Scientist: The target is an HPt domain-containing protein from Cyclobacteriaceae: MEKNYTNIDFTKIEEMVEDDVDFRNQLLDAIEIAVEELETTYLKGIENKDSNSIKLARHKIKPTLGLFGLHRLSNILSEGKKIMEEGNFNSCLEGHMEDFKKATNAVLKDVREYRE

The starting binder is this nanobody, with both chains numbered sequentially: EVQLVESGGGLVQPGGSLRLSCAASGVTLSDSWFGWFRQAPGKGREFVATHSDRDGRERTNYADSVKGRFTISRDNAGNSVYLQMNSLRAEDTAVYYCLFVPKRTRRDKRSYLYWGQGTQVTVSS

Modelled complex:
Amino acid sequence: MEKNYTNIDFTKIEEMVEDDVDFRNQLLDAIEIAVEELETTYLKGIENKDSNSIKLARHKIKPTLGLFGLHRLSNILSEGKKIMEEGNFNSCLEGHMEDFKKATNAVLKDVREYRE
Amino acid sequence: EVQLVESGGGLVQPGGSLRLSCAASGVTLSDSWFGWFRQAPGKGREFVATHSDRDGRERTNYADSVKGRFTISRDNAGNSVYLQMNSLRAEDTAVYYCLFVPKRTRRDKRSYLYWGQGTQVTVSS
Repeated sequence: MEKNYTNIDFTKIEEMVEDDVDFRNQLLDAIEIAVEELETTYLKGIENKDSNSIKLARHKIKPTLGLFGLHRLSNILSEGKKIMEEGNFNSCLEGHMEDFKKATNAVLKDVREYRE
Repeated sequence: EVQLVESGGGLVQPGGSLRLSCAASGVTLSDSWFGWFRQAPGKGREFVATHSDRDGRERTNYADSVKGRFTISRDNAGNSVYLQMNSLRAEDTAVYYCLFVPKRTRRDKRSYLYWGQGTQVTVSS
């Protein structure tokens, strides 16, 4: 099926797994878990105003974002970093959190559709 | 806590060999997937080799640029993964990273992508 996936670059995955379906599925599972963990820890860090937890969450996901082409999520995280460094803890941050949730859900939706 | 530590990098002449090691702690290697990736200056991280062993069925995959020159292997007793690099070329110069993807269990939420910190390989005359 020819699908145009914009939230994750599956050609990076296909390059390394070829026709190893078991490895492909395990890798997809690990990516989903990494994104879900990012969502939980990042938002909790913002709610608790825990700058160290927020930085750790961004640092931990960074290799995954780059390797698998999660560009939308990567851009949202960069934007959130700027907002928080400028001290904007108002509607800008609330809007960022909403955009972040949409970006993480978009990655998970692309993965789910790719499996089908 | 899962930790991956790469070692074995260094400076080597073209045509030489190096053996990279990735030592894992906090996890056992059985039924897990491993990979070696590399990142040259100014470039993105790229796939080099992957290895899996499920119920005694081994599978390996290599990037075209390293096929026939590099060999990935694992030592379950030593909890380590290796990359034997032969016939090295200047374009193999990069920081090499290992990736570990553990088998997920219903009680264990450790099924994440774990990256090592990297080891430098430099191929120069």

Colleague: All structures and binding effects discussed here are predictions, not measurements.

Scientist: What does P102V, in the binder's CDR3 loop, do?

Colleague: It is predicted to be helpful, and this mutant becomes the template for further mutations. The proline's backbone hydrogen-bonds to target Q26, whereas valine makes no lasting contact. Elsewhere, binder R54 gains a salt bridge with target D22 and binder V101 reaches target L27, though binder R59 loses its bridge to target D20. Removing the rigid proline may let the loop settle differently.

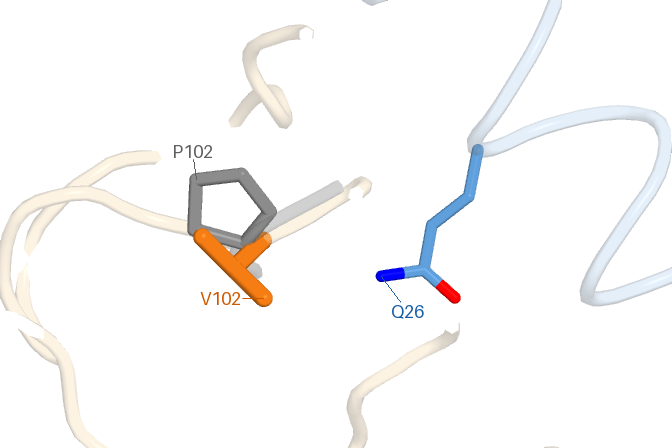
P102V beside target Q26, with the old side chain gray, the new one orange and the target blue. Throughout, dashed lines are the polar contacts of just the one model drawn; the text counts only contacts that most of the models share.

Scientist: And V101F, next door?

Colleague: That comes out behind in the prediction, so valine stays. Valine rests against target Q26 and L27, and phenylalanine against F23, L27 and A30. Binder R110 and S111 lose contacts with target D29 and A30, suggesting that the bulky ring displaces part of CDR3.

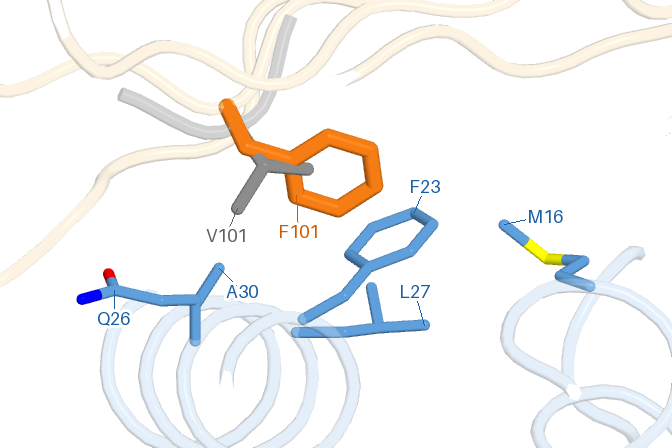
V101F among target M16, F23, Q26, L27 and A30.

Scientist: What about S111Y, further along CDR3?

Colleague: It is predicted to be harmless, but brings no gain and is not kept. Like serine, tyrosine touches target Q26 and hydrogen-bonds to it. The backbone hydrogen bond to target A30 disappears, while binder S52 gains one to target D20, perhaps in compensation.

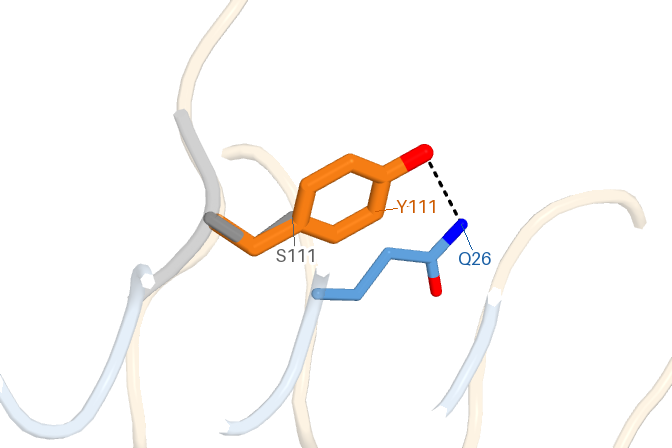
S111Y with target Q26.

Scientist: How does S52L in CDR2 fare?

Colleague: It comes out level, leaving the template as it is. Either side chain only grazes target D20, so the added hydrophobic bulk finds little to cover. Salt bridges shuffle: binder R59 trades target D19 for E18 and D20, and binder R54 loses its bridge to target D22.

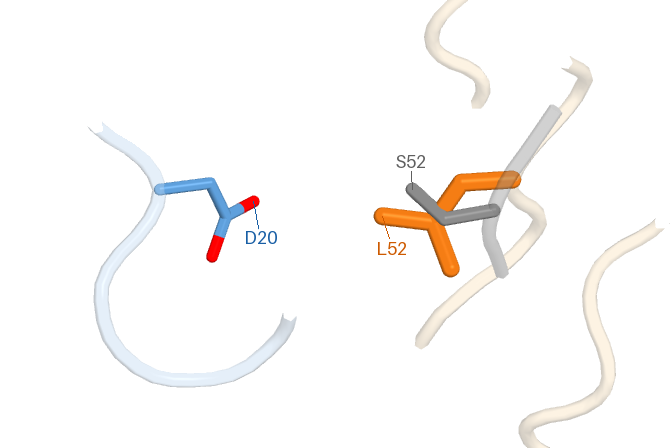
S52L with target D20.

Scientist: Suppose K109E and S111Y are combined in CDR3?

Colleague: The prediction is about the same, and neither is carried forward. Binder position 109 has no stable partner with either charge, which may be why the reversal is tolerated. Tyrosine still lies against target Q26, but without serine's hydrogen bonds to Q26 and A30.

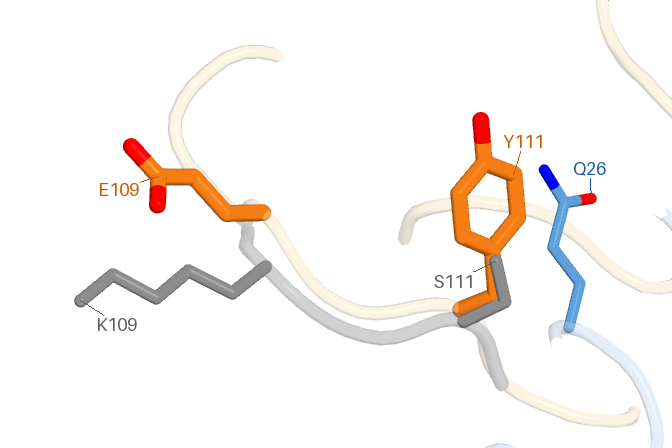
S111Y and K109E, shown with target Q26.

Scientist: What happens with V101Y and S111D, in the same loop?

Colleague: The pair is predicted to be very harmful and is dropped. Tyrosine touches target Q26 and A30 instead of Q26 and L27. Aspartate gives up serine's contacts with target Q26 and A30, forming a salt bridge with target K60 but sitting near the like-charged E37. Both crowding and repulsion could contribute.

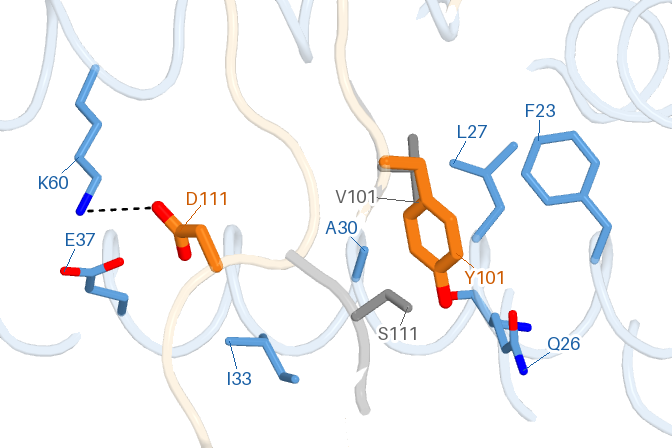
S111D and V101Y near target Q26, L27, A30, E37 and K60, with the old binder overlaid on the new pose.

Scientist: And W33L in CDR1 with R54Y in CDR2?

Colleague: Together they are harmless in the prediction, and the template stands. Leucine keeps tryptophan's packing with target F23 and Q26, but loses D20, D22 and the hydrogen bond to Q26. Tyrosine lacks arginine's salt bridge to target D22, yet covers D22, F23 and Q26 and hydrogen-bonds to Q26. One aromatic ring seems to take over from the other.

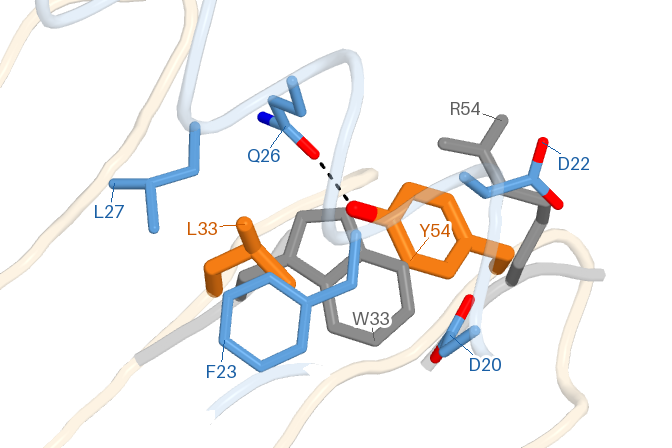
W33L and R54Y with target D20, D22, F23, Q26 and L27.

Scientist: What about S52V in CDR2 with Y112F in CDR3?

Colleague: This mutant ties with the template and is set aside. Where serine brushes target D20, valine meets target F23. Phenylalanine leans on target I33 just as tyrosine does, so the hydroxyl looks dispensable.

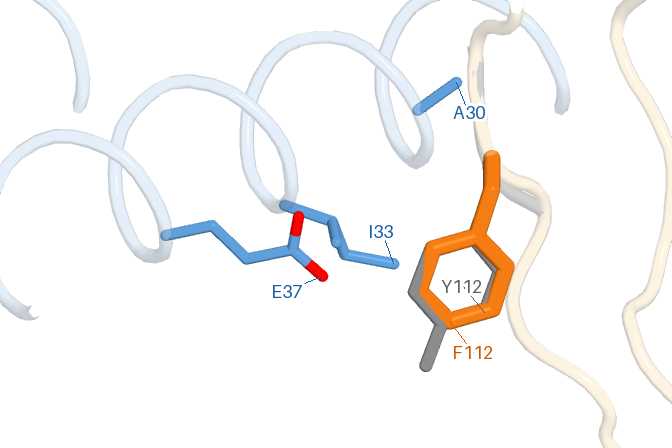
Y112F with target A30, I33 and E37.

Scientist: How do W33S in CDR1 and L113F in CDR3 do?

Colleague: They come out ahead in the prediction, and both enter the template. Leucine touches target A30, I31 and T64, while phenylalanine spans L27, A30, I31 and F68, a hydrophobic patch that should suit a ring. Serine retains tryptophan's contact with target F23 and its hydrogen bond to Q26 in far less space. Binder T50 and S52 also gain hydrogen bonds, to the target's M16 backbone and D20 respectively. Either mutation, or both, could account for the gain.

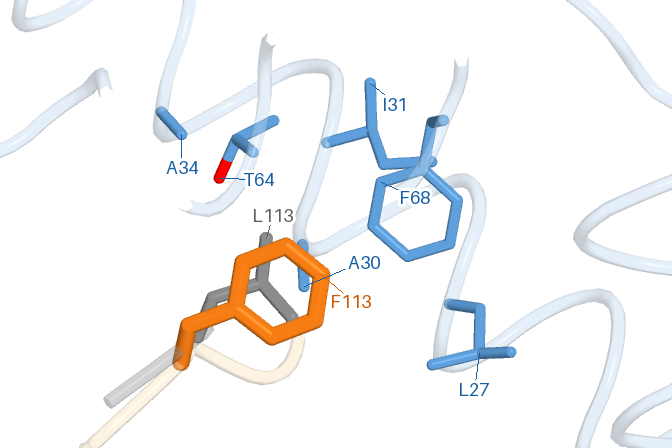
L113F among target L27, A30, I31, A34, T64 and F68.

Scientist: Now take D31E and S33M in CDR1, S52D in CDR2 and R110K in CDR3.

Colleague: That mutant falls far behind in the prediction and is discarded. In the template, binder R110 lies across target D29 and I33 and forms salt bridges with E32 and E36; lysine keeps only I33. Aspartate at 52 replaces a hydrogen bond to target D20 with a like charge beside it. Methionine loses serine's hydrogen bond to target Q26, and position 31 loses its faint contact there. The lost bridges and new repulsion are plausible causes, though neither is isolated.

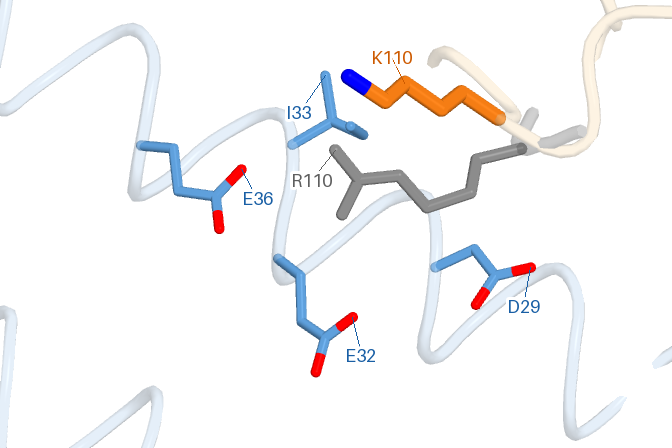
R110K with target D29, E32, I33 and E36.

Scientist: What about D31N in CDR1 and R54H in CDR2, with V102L and S111Y in CDR3?

Colleague: The combination is predicted to be helpful and becomes the template. Histidine keeps arginine's packing against target D22 and adds a hydrogen bond to it. Tyrosine stays against target Q26, exchanging serine's hydrogen bond there for a backbone one with target A30. Position 31 still only skims target Q26, and 102 still has no regular partner. The new hydrogen bonds may help, but S111Y alone is neutral on an earlier template, and no single mutation can take the credit.

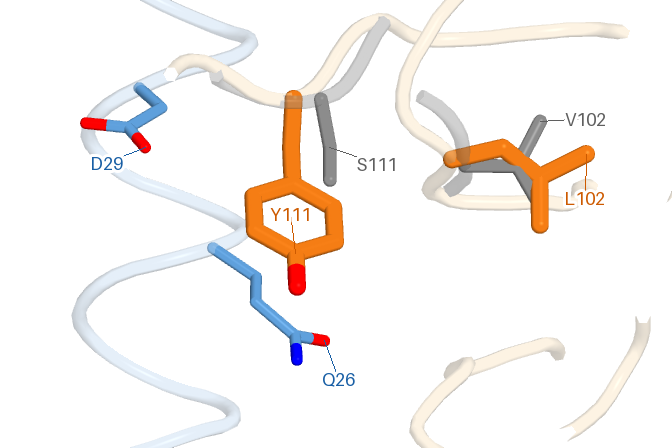
S111Y and V102L with target Q26 and D29.

Scientist: And F34M in CDR1 with H54S in CDR2?

Colleague: They are predicted to be harmful, so neither stays. Binder position 34 has no persistent target contact before or after. Serine still touches target D22 but lacks histidine's hydrogen bond, and binder D55 now sits near that same acid. This could explain the setback, as could a change within the nanobody from F34M.

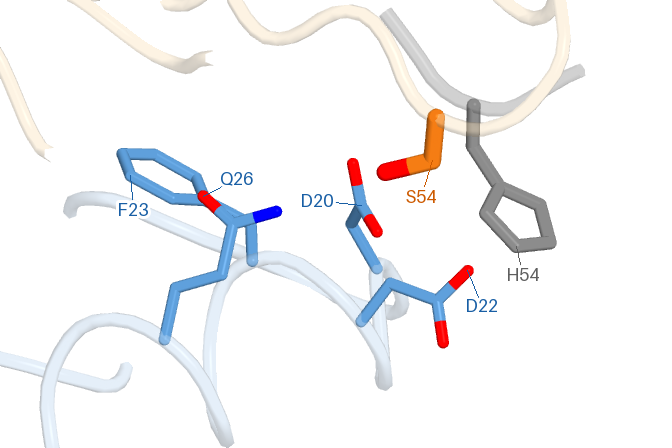
H54S with target D20, D22, F23 and Q26.

Scientist: What comes of N31Y in CDR1, T50N and S52P in CDR2, and R110E in CDR3?

Colleague: The predicted harm is large, and the template is retained. Glutamate loses all of arginine's contacts, plausibly because target D29, E32 and E36 repel it. Proline keeps target F23 but has no hydroxyl to bond with D20. Asparagine preserves threonine's contacts with target M16 and F23, while tyrosine at 31 finds no steady partner. The charge reversal is a likely contributor, but the others may share the blame.

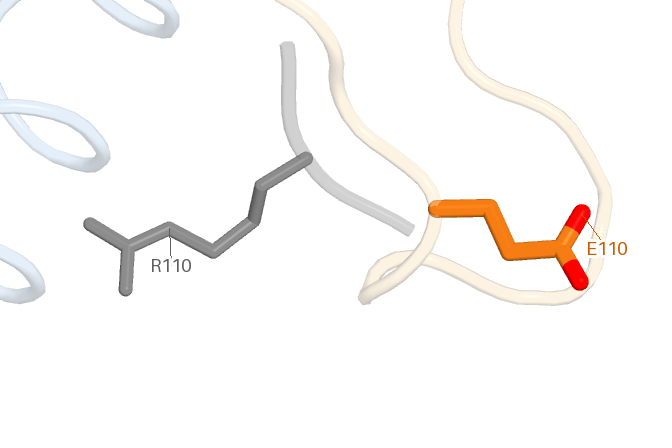
R110E, with the old binder overlaid on the new pose and no target residue near enough to draw.

Scientist: What does Y111D in CDR3 do by itself?

Colleague: It comes out far behind in the prediction, so tyrosine remains. Aspartate abandons the packing with target Q26 and the backbone bond to A30, pairing with target K60 instead. Binder R110 also loses its packing against target D29 and I33. The new salt bridge apparently cannot make up for a less snugly seated loop.

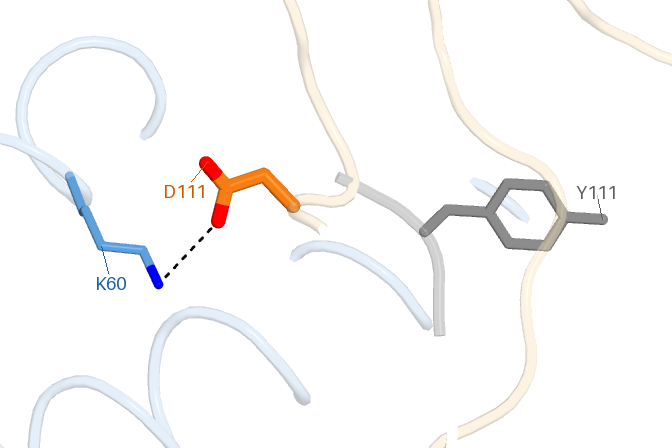
Y111D with target K60, the old binder overlaid on the new pose.

Scientist: And the same substitution one place along, Y112D?

Colleague: That is predicted to be harmless, though it is not adopted. Aspartate keeps tyrosine's contact with target I33, despite lying near the negative charge of target E37. This position evidently does not need a ring.

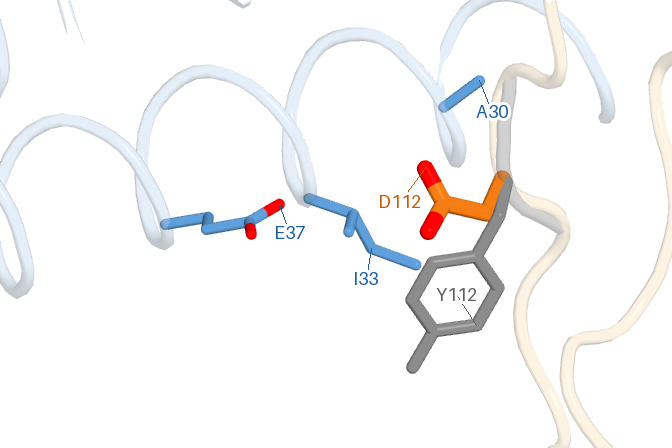
Y112D with target A30, I33 and E37.

Scientist: How about T50Q and R59K in CDR2, with R110K and Y111R in CDR3?

Colleague: The set is very harmful in the prediction and is left out. Lysine at 110 still lies on target D29 and I33 but forms neither salt bridge, hinting that arginine's reach and forked tip matter beyond its charge. Glutamine loses the hydrogen bond to the target's M16 backbone, and arginine at 111 loses the one to target A30. Lysine at 59 keeps the contact with target D20. The separate costs cannot be told apart.

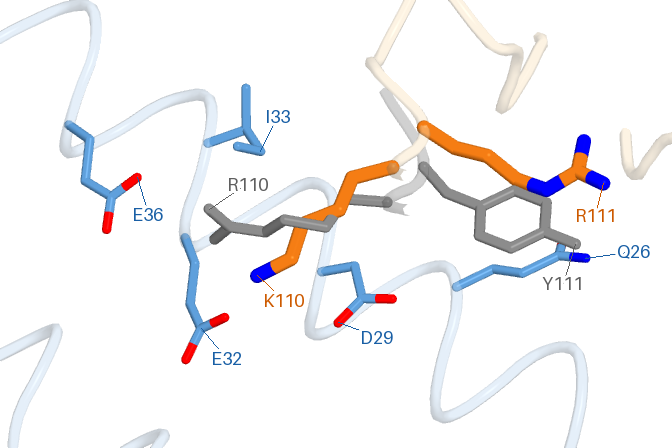
Y111R and R110K with target Q26, D29, E32, I33 and E36.

Scientist: What about Y111L alone, in CDR3?

Colleague: It lands far behind in the prediction and is not kept. Leucine still touches target Q26 but loses the backbone bond to A30, and binder R110 loses target D29 and its salt bridge with E36. Other mutants shed the A30 and D29 contacts harmlessly, so the E36 bridge may be the more telling loss.

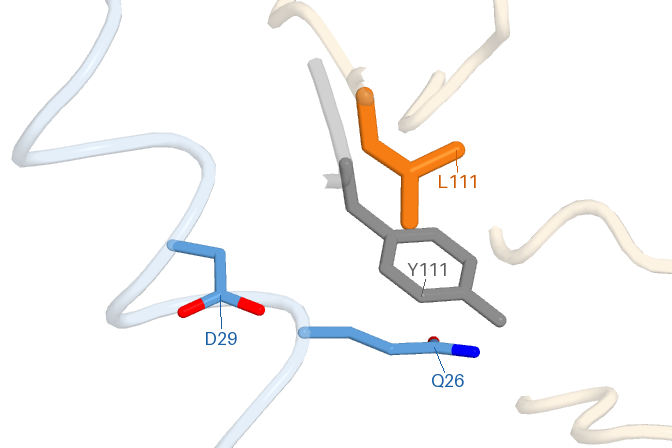
Y111L with target Q26 and D29.

Scientist: Which design is best overall?

Colleague: The current template, which is predicted to be far ahead of the start. It carries D31N, W33S, R54H, P102L (by way of valine), S111Y and L113F.

Its sequence is: EVQLVESGGGLVQPGGSLRLSCAASGVTLSNSSFGWFRQAPGKGREFVATHSDHDGRERTNYADSVKGRFTISRDNAGNSVYLQMNSLRAEDTAVYYCLFVLKRTRRDKRYYFYWGQGTQVTVSS

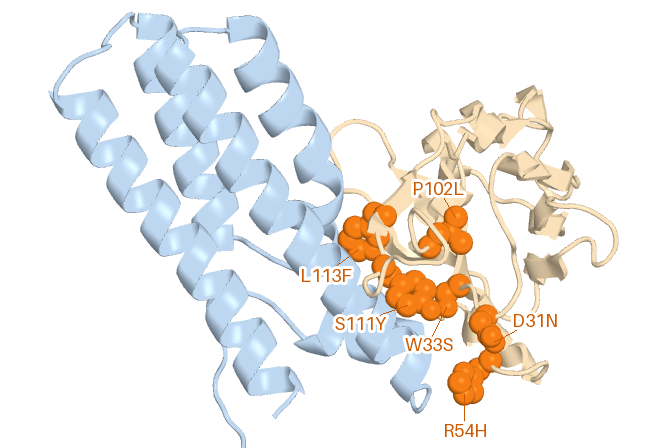
The final complex, with the target pale blue, the binder pale orange and side chains that differ from the start as orange spheres.

Scientist: So what does this target want from a binder?

Colleague: The predictions favor hydrophobic cover for its helices and polar partners for its acids. Binder F113 fills the patch of target L27, A30, I31 and F68. The binder's framework residues F37, R45, F47 and W115 cover target M16, P63 and L67, and binder N61 bonds to the target backbone, though no mutant tests these.

Around target D20, D22, F23 and Q26, the favored binder offers compact hydrogen-bonding side chains: S33, T50, S52 and H54. In CDR3, the predictions favor a small valine at 101, arginine at 110 to reach target E32 and E36, and tyrosine at 111, where serine also serves in earlier templates. Valine is preferred to proline at binder position 102, the best design has leucine there, and 112 is tolerant.

They argue against large rings at binder position 101 and aspartate or leucine at 111. Less directly, because the evidence comes from combined mutations, they also discourage replacing binder R110, even with lysine, or placing acidic side chains beside target D20 and D22.